# Designing a nanobody against a Halovibrio sulfotransferase

The target is a sulfotransferase family protein from Halovibrio salipaludis, and the sequence used here may be just one domain of it. The site of interest is a surface formed by helices, a short strand and neighbouring loops.

Target sequence: MQLLVETKKKAFEDLGFPVADQRQAEKLYDSFYFKGEYGPIIEFCKYGQVFQDVPFSCPELFKYLDKYYPGSKFILTIRDDEDQWYKSITRFHAKRYGSHGKTPTAEDLKCARYVRKGFMYNTVKLHGTSDDDPYNEEIMKAHYRKHNSDVYEYFKNRPNDLLVINVSDKNAYQRFINFIGIDSPYTGFPWENRT

The binder is a nanobody (VHH) of 116 residues, numbered sequentially along the chain rather than by an antibody scheme.

Starting binder: EVKLVESGGGLVQPGGSLRLSCAASGSIDGIYLMGWYRQTPGKQRDLVADITRNRQAIYGDSVKGRFTISRDNTKNTVYLQMNSLKPEDTAVYYCYGTAVDSPKYWGQGTQVTVSS

Modelled complex:
């Protein structure tokens, strides 16, 4: 479920998997994730087979999805190090939502129009930063380390249910294909829910 | 902190075999990938093989069919069985490990020499 956004979405679609509507998932994230109301998000997963990015990449939710959908497989994407991760996300947000090549201010995030006006302020909530420094380096890196460690520890005794891949690894696609080919999570869905 | 300790290197004749071991110790719970690179003087390190916790392995092209990597998750140890060794396999072999919170760890290296 936690995937490289464009690469993994297309890879799953090329293999014939129905990838869930990301815009609808983002609306559920915005409305329910930070309230701890996971029910609507869990119900949404009845209507797809592959789920990516927010809210599925966020802390804690994967435990509930594992419980409610036994036999699901999970993919944790990582970077070369927390510095590369931090630089990647801050460069992307600066380009899309910031001013003059700088990371977005709290006001930039509250005024940005993606999904709805102010949706991007959820970045502050997710990372646990503040309006004074929405992209605080140490706080965001701590979030990255904690989430990755929590996911890995949760699946420690079920290594066949979790794939960890580095997006910069030139063998990432081969690892992904090997992982998907080992288990048949594809039986009965999408035919049971769409046909 | 993670420490990687290699063993099993040495001198062997062409066509012979060696088995390398790499044991990980310390804060190892986050290590999801372990493997081997090798380096000859004046060249960059090349992937020899690596293996995930669920034992999926990838091999460098020059060693496919001759080398086998395996993993003992209870001992946090990876093994590299090197068969049909060639003079071109002569190198320093480095164990490496990669953690989910991003650090990469390297061993000190062990020399493998294949000569008559």
């Amino acid at each position: 479920m936690q995937l490289l956004v464009e690469t993994k979405k297309k890879a799953f679609e090329d293999l014939g998997f129905p990838v869930a509507d990301q815009r609808q998932a983002e609306k559920l994230y915005d409305s329910f994730y930070f309230k701890g109301e996971y029910g609507p998000i869990i119900e949404f997963c009845k209507y797809g087979q592959v789920f990516q990015d927010v809210p599925f990449s966020c802390p804690e939710l994967f435990k509930y999805l594992d419980k409610y959908y036994p036999g699901s497989k999970f993919i944790l994407t990582i970077r070369d190090d927390e510095d590369q991760w931090y630089k990647s996300i801050t460069r992307f947000h600066a380009k899309r939502y910031g001013s003059h090549g700088k990371t977005p201010t709290a006001e930039d995030l509250k005024c940005a129009r993606y999904v709805r006006k102010g949706f991007m302020y959820n970045t502050v909530k997710l990372h646990g930063t503040s309006d004074d420094d929405p992209y605080n380096e140490e706080i965001m890196k701590a979030h990255y380390r904690k989430h990755n460690s929590d996911v890995y520890e949760y699946f420690k005794n079920r290594p066949n249910d979790l794939l960890v891949i580095n997006v910069s690894d030139k063998n990432a696609y081969q690892r992904f294909i090997n992982f998907i080919g080992i288990d048949s999570p594809y039986t009965g869905f999408p035919w049971e829910n769409r046909t | 902190e993670v420490k990687l300790v290699e063993s099993g290197g040495g001198l062997v004749q062409p066509g012979g075999s060696l088995r390398l071991s790499c044991a990980a110790s310390g804060s190892i719970d986050g290590i999801y990938l372990m493997g081997w690179y090798r380096q000859t003087p004046g060249k960059q390190r090349d992937l020899v093989a690596d293996i995930t916790r669920n034992r999926q392995a990838i091999y460098g092209d020059s060693v496919k069919g001759r080398f086998t990597i395996s993993r003992d998750n209870t001992k946090n140890t990876v093994y590299l069985q090197m068969n049909s060794l060639k003079p071109e396999d002569t190198a320093v072999y480095y164990c490496y490990g990669t953690a989910v919170d991003s650090p990469k760890y390297w061993g000190q290296g062990t020399q493998v020499t294949v000569s008559s």

Every structure and every effect on binding described here comes from computer prediction, and none has been measured. All mutations are in the binder, and each mutant is compared with the parent sequence, meaning the best design so far.

## The CDR loops

Q: The model cannot place the starting binder reliably on the target, so its residues have no known partners. What happens with D50S in CDR2 and K104D in CDR3?

A: Predicted binding is reduced, and the starting sequence remains the parent. The mutant removes one negative charge and turns a positive charge negative, but it has no dependable placement either, so contacts cannot explain the result.

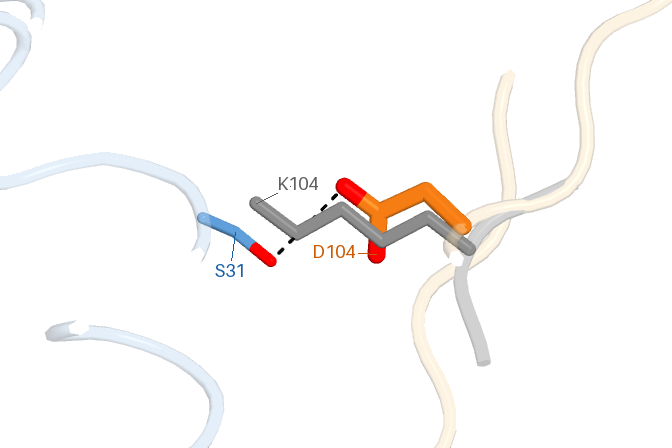
K104D near target S31, with the old binder laid onto the new pose; in close-ups the old side chain is gray, the new one orange and target residues blue. Throughout, dashed lines are the polar contacts of just the one model drawn; the text goes by what most predictions agree on, which may be fewer bonds.

Q: What if two binder aspartates, neither with an established contact, become aromatic through D50W and D101F?

A: This mutant underperforms in silico and is dropped. Large rings offer more nonpolar surface but need somewhere to fit, and no reliable complex appears. The two effects cannot be separated.

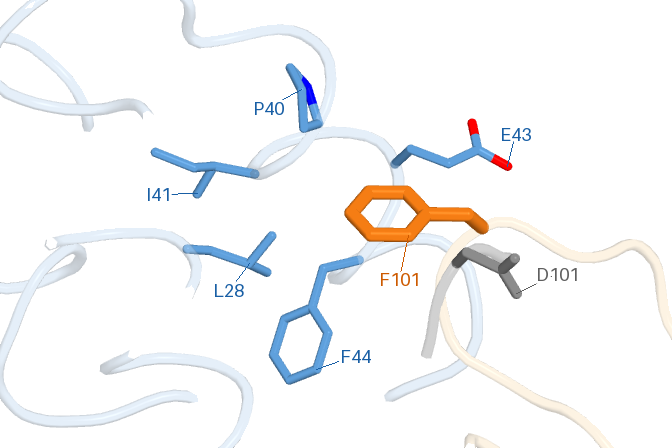
D101F with target L28, P40, I41, E43 and F44, the old binder laid onto the new pose.

Q: Binder G30 in CDR1 and R53 in CDR2 also have no known partners. How do G30F and R53M fare together?

A: They reduce predicted binding and are not kept. The pair trades a flexible glycine and a charged arginine for hydrophobic residues, and with the binder still unplaced, the cause stays open.

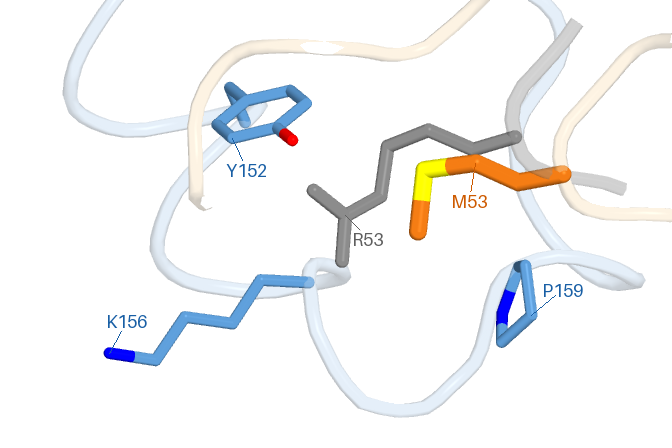
R53M with target Y152, K156 and P159.

Q: What does Y32R do alone, at a CDR1 position whose contacts are so far undefined?

A: Predicted binding is reduced, so Y32 stays. No trustworthy pose emerges, although the result hints that a neutral ring suits this position better than a long, charged chain.

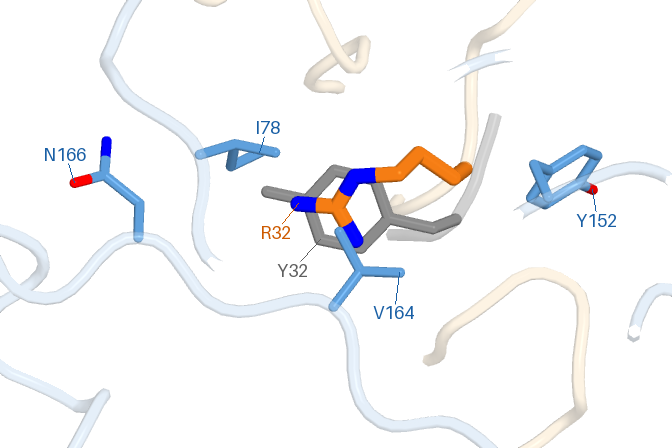
Y32R with target I78, Y152, V164 and N166.

Q: What about Y32F at the same position?

A: Predicted binding is essentially unchanged, and the parent sequence is retained. Placement is still uncertain. Phenylalanine is tyrosine without the hydroxyl, which suggests that this group contributes little here.

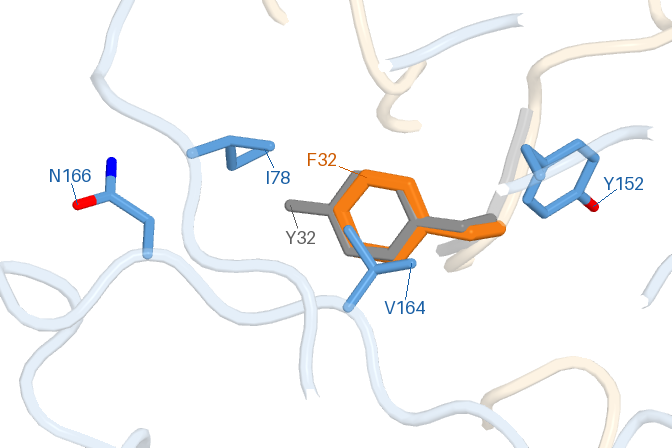
Y32F with target I78, Y152, V164 and N166.

Q: Binder D50 has no identified partner and has only been changed in combination. What follows from D50I alone?

A: The mutant underperforms in silico and is set aside. This time the loss belongs to position 50, where aspartate is preferred to a branched hydrophobe. There is no firm pose to show why.

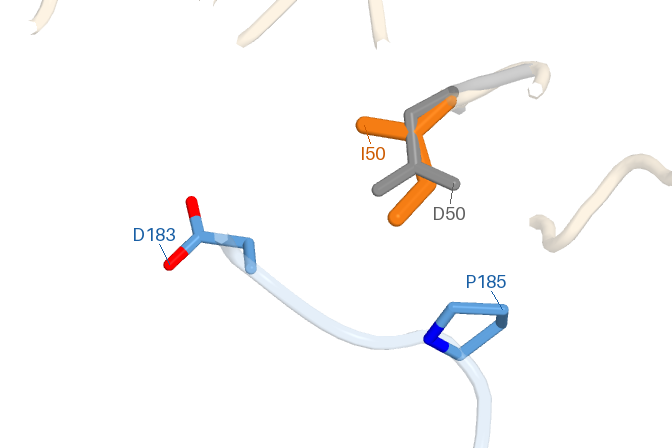
D50I with target D183 and P185, the old binder laid onto the new pose.

Q: How does CDR1 respond to G30S and L33I, both at positions without defined contacts?

A: With both present, predicted binding is reduced and the parent sequence stands. Serine allows fewer backbone conformations than glycine, and isoleucine branches closer to the backbone than leucine. Either could alter the loop, but the unsettled pose offers no evidence.

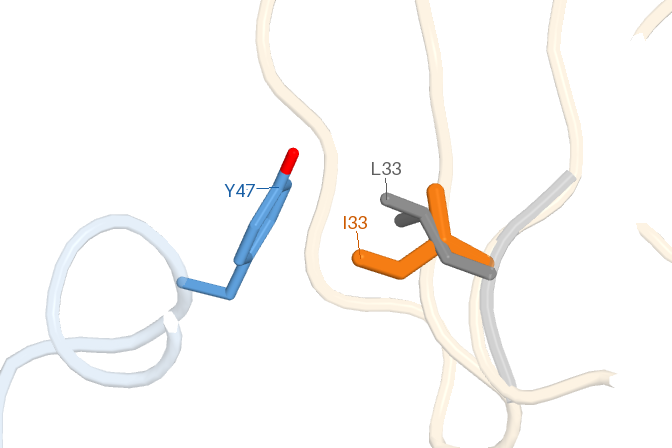
L33I with target Y47.

Q: Binder Q56 in CDR2 and S102 in CDR3 likewise lack known contacts. What happens when both shrink, through Q56S and S102G?

A: Predicted binding is improved, and this mutant becomes the parent sequence. The model now places the binder with confidence. S56 forms a hydrogen bond with target N178, while G102 brushes target D80 and D81. Smaller residues may let the loops approach more closely, though neither mutation can be credited alone.

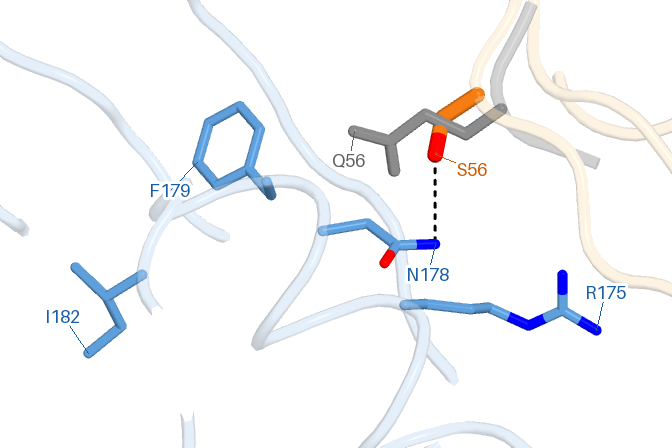
Q56S with target R175, N178, F179 and I182.

## The hydrophobic patch and its surroundings

Q: In the new parent, binder Y32 rests against target I78, Y152 and V164, and binder I58 lies along target N171, Q174 and R175. What do Y32R and I58L do?

A: Predicted binding is greatly reduced, and both are discarded. The binder loses its defined position. Putting a charge against a largely hydrophobic patch is a plausible cause, consistent with the earlier Y32R mutant, but the altered shape at position 58 may contribute.

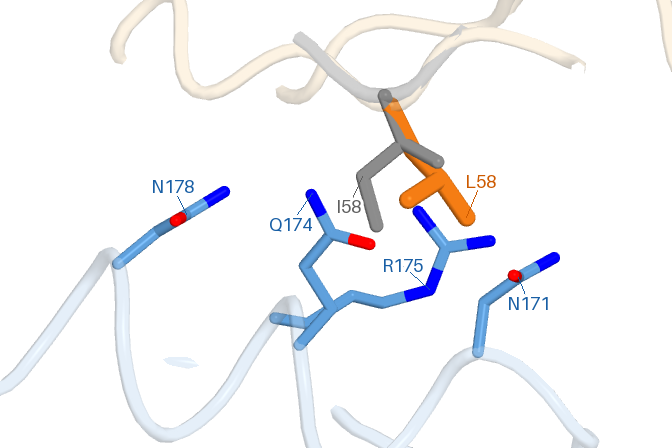
I58L with target N171, Q174, R175 and N178, the mutant laid onto the earlier design's pose.

Q: What if Y32R, at that same patch, is paired with D101W, where the binder's aspartate grazes target D81 and E82?

A: This mutant underperforms by a wide margin in silico and is not carried forward. Again no reliable pose survives. Since Y32R is present, the result says little about tryptophan at position 101 by itself.

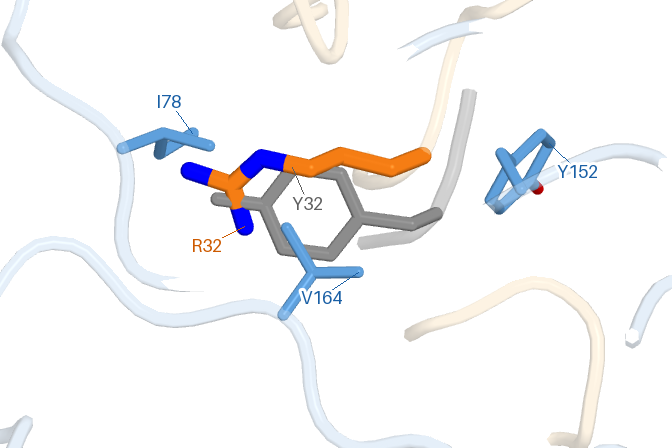
Y32R with target I78, Y152 and V164.

Q: Binder A57 makes slight contact with target N178, as binder G102 does with target D80 and D81. What is the effect of A57H with G102N?

A: Predicted binding is reduced, so alanine and glycine stay. The model is no longer sure where the binder sits. Both replacements are larger, and a light contact need not mean there is room to spare, so crowding at either position is possible.

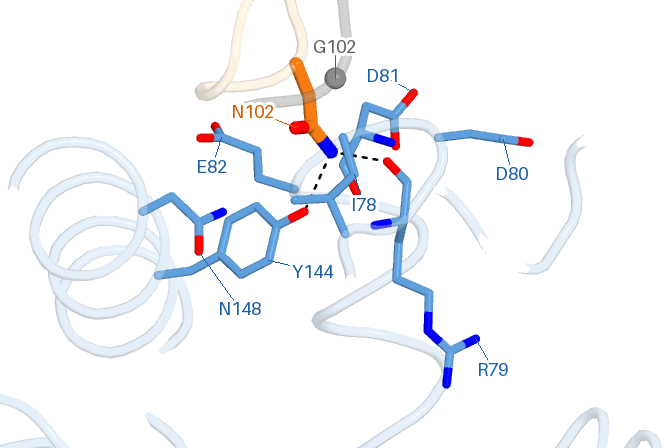
G102N with target I78, R79, D80, D81, E82, Y144 and N148.

Q: What does D101T do alone, replacing the binder aspartate at the edge of target D81 and E82?

A: Predicted binding is greatly improved, and D101T joins the parent sequence. T101 nestles against target Y144 and R145, and its backbone forms a hydrogen bond with Y144. Binder P103 also gains contact with target D81. Removing a negative charge beside two acidic residues probably relieves repulsion, and the compact threonine seems to let CDR3 settle against the helix.

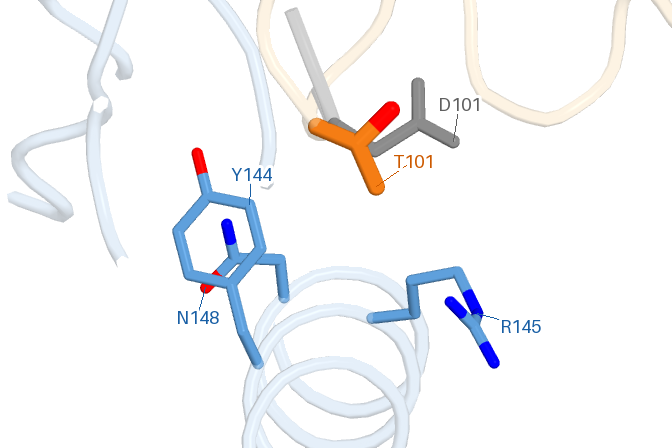
D101T with target Y144, R145 and N148.

## Around target R175

Q: Binder L33 leans on target R175, and binder D50 forms a salt bridge with the same arginine. How do L33V and D50N fare?

A: The pair sharply reduces predicted binding and is rejected. The complex is no longer well defined. Valine has a shorter reach than leucine, and asparagine resembles aspartate but lacks its charge, so both holds on R175 probably weaken. Their shares are unknown, though every replacement of D50 has been part of a weaker predicted design.

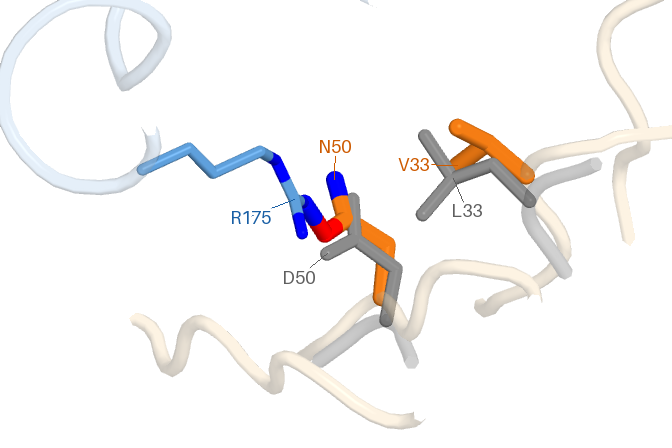
D50N and L33V with target R175.

Q: What about L33F, enlarging the binder leucine beside target R175, together with A57G, trimming the alanine that skims target N178?

A: The mutant underperforms heavily in silico, leaving the parent sequence in place. It has no dependable pose. A rigid ring may not fit where leucine does, or glycine may loosen CDR2, and this pair cannot distinguish the two.

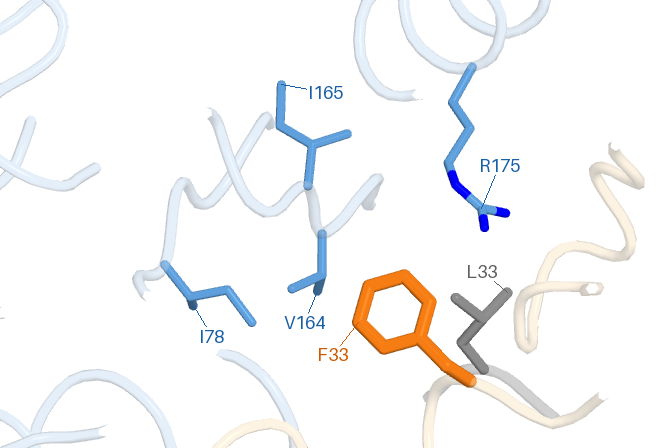
L33F with target I78, V164, I165 and R175.

## CDR3 and the acidic loop

Q: Binder G102 now lies lightly against target I78, R79, D80, D81 and Y144, while binder Y32 still covers target I78, Y152 and V164. What comes of Y32F with G102E?

A: Predicted binding is greatly reduced, and the pair is dropped. F32 keeps the same partners, but E102 finds no lasting contact. Binder T101 loses both its hydrogen bond and its packing with target Y144, and binder P103 leaves target D81. The damage centres on CDR3, so G102E is the likelier cause, since it brings bulk and negative charge to an acidic loop.

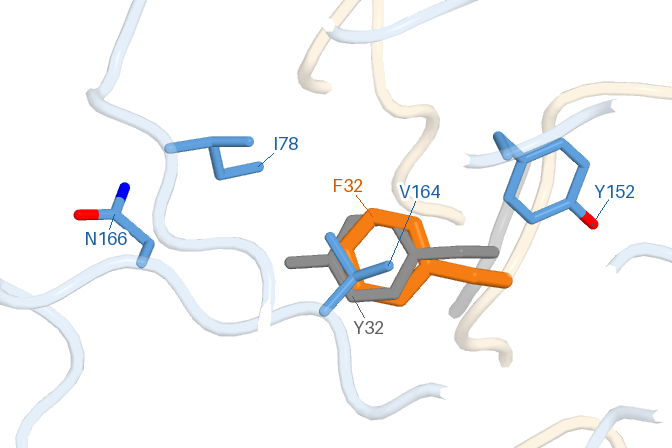
Y32F with target I78, Y152, V164 and N166.

Q: And G102R, which puts a positive charge where the binder's glycine skirts that loop and target Y144?

A: Predicted binding is reduced, so G102 is retained. R102 only grazes target D80, and binder T101 again loses its hold on target Y144. Mutants carrying asparagine, glutamate and arginine here have all underperformed in silico. That suggests the position needs glycine's small size or backbone freedom more than a complementary charge.

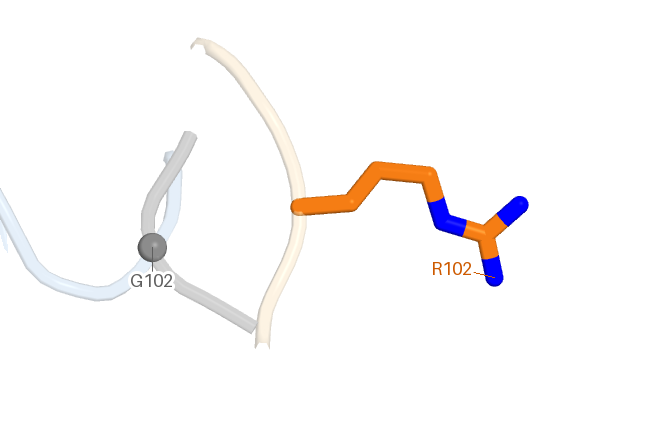
G102R, with the old binder laid onto the new pose and no target residue close enough to be drawn.

## The strand and target Y152

Q: Binder Y32 sits on target I78, Y152 and V164, while binder T52 in CDR2 has no consistent target contact. What do Y32F and T52N do together?

A: This mutant outperforms the parent sequence in silico and replaces it. F32 preserves the ring's contacts, and N52 just reaches target L163. Losing the hydroxyl may suit the hydrophobic patch, or asparagine may subtly reshape CDR2. The small contact change does not explain the gain well, and Y32F alone was tested only before the binder had a defined pose.

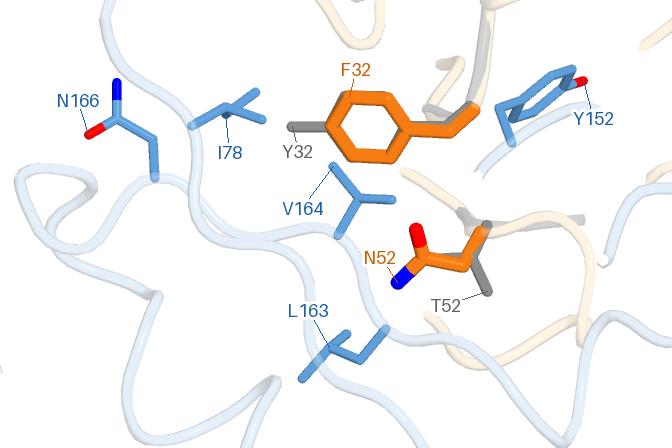
Y32F and T52N with target I78, Y152, L163, V164 and N166.

Q: Binder R53 lies against target Y152 and hydrogen bonds to it and to the backbone of target K156. Binder I58 contacts target N171, Q174 and R175. What happens with R53N and I58A?

A: Predicted binding is reduced, and neither mutation is kept. N53 contacts target Y152 and V164 and hydrogen bonds to the backbone of target L162, while A58 only skims target N171 and R175. Binder D29 gains a hydrogen bond to target S149. Binder N52 gains one to the backbone of target V164 and also meets target R175. However, binder L33 loses R175 and binder N54 loses target N160. The interface appears to shift, and the new bonds evidently do not make up for the lost reach and packing of the longer side chains.

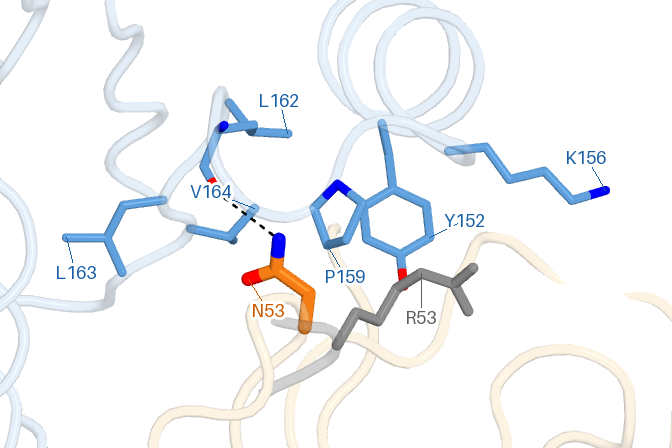
R53N with target Y152, K156, P159, L162, L163 and V164.

## What this target wants

The best design carries Y32F, T52N, Q56S, D101T and S102G. Its predicted binding is greatly improved over the start, and its interface is modelled with confidence.

Final binder: EVKLVESGGGLVQPGGSLRLSCAASGSIDGIFLMGWYRQTPGKQRDLVADINRNRSAIYGDSVKGRFTISRDNTKNTVYLQMNSLKPEDTAVYYCYGTAVTGPKYWGQGTQVTVSS

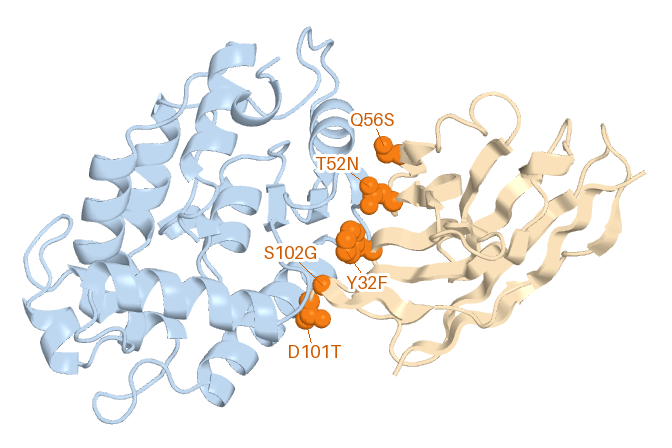
The whole final complex, with the target pale blue, the binder pale orange and side chains that differ from the start as orange spheres.

The predictions favor an aromatic ring at binder position 32, against target I78, Y152 and V164. Target Y152 is a hub, also meeting binder V100, the backbone of binder I31 and the long side chain of binder R53. Nearby, binder D29 forms a salt bridge with target K156, and binder N54 rests on target P159 and N160.

Around target R175, the favored arrangement is an acid at binder position 50, flanked by the aliphatic L33 and I58. The short, polar S56 and N52 accompany gains, although each arrived with another mutation.

In CDR3, the predictions favor a compact, neutral threonine at 101 followed by glycine at 102. The backbones of binder V100 and T101 then hydrogen bond to target N148 and Y144 respectively, and binder P103 rests on target D81.

The clearest things to avoid are arginine at binder position 32, loss of the acid at 50, an acid at 101 and large side chains at 102. Changes at 33, 53 and 58 also call for caution, though they were tested only in pairs.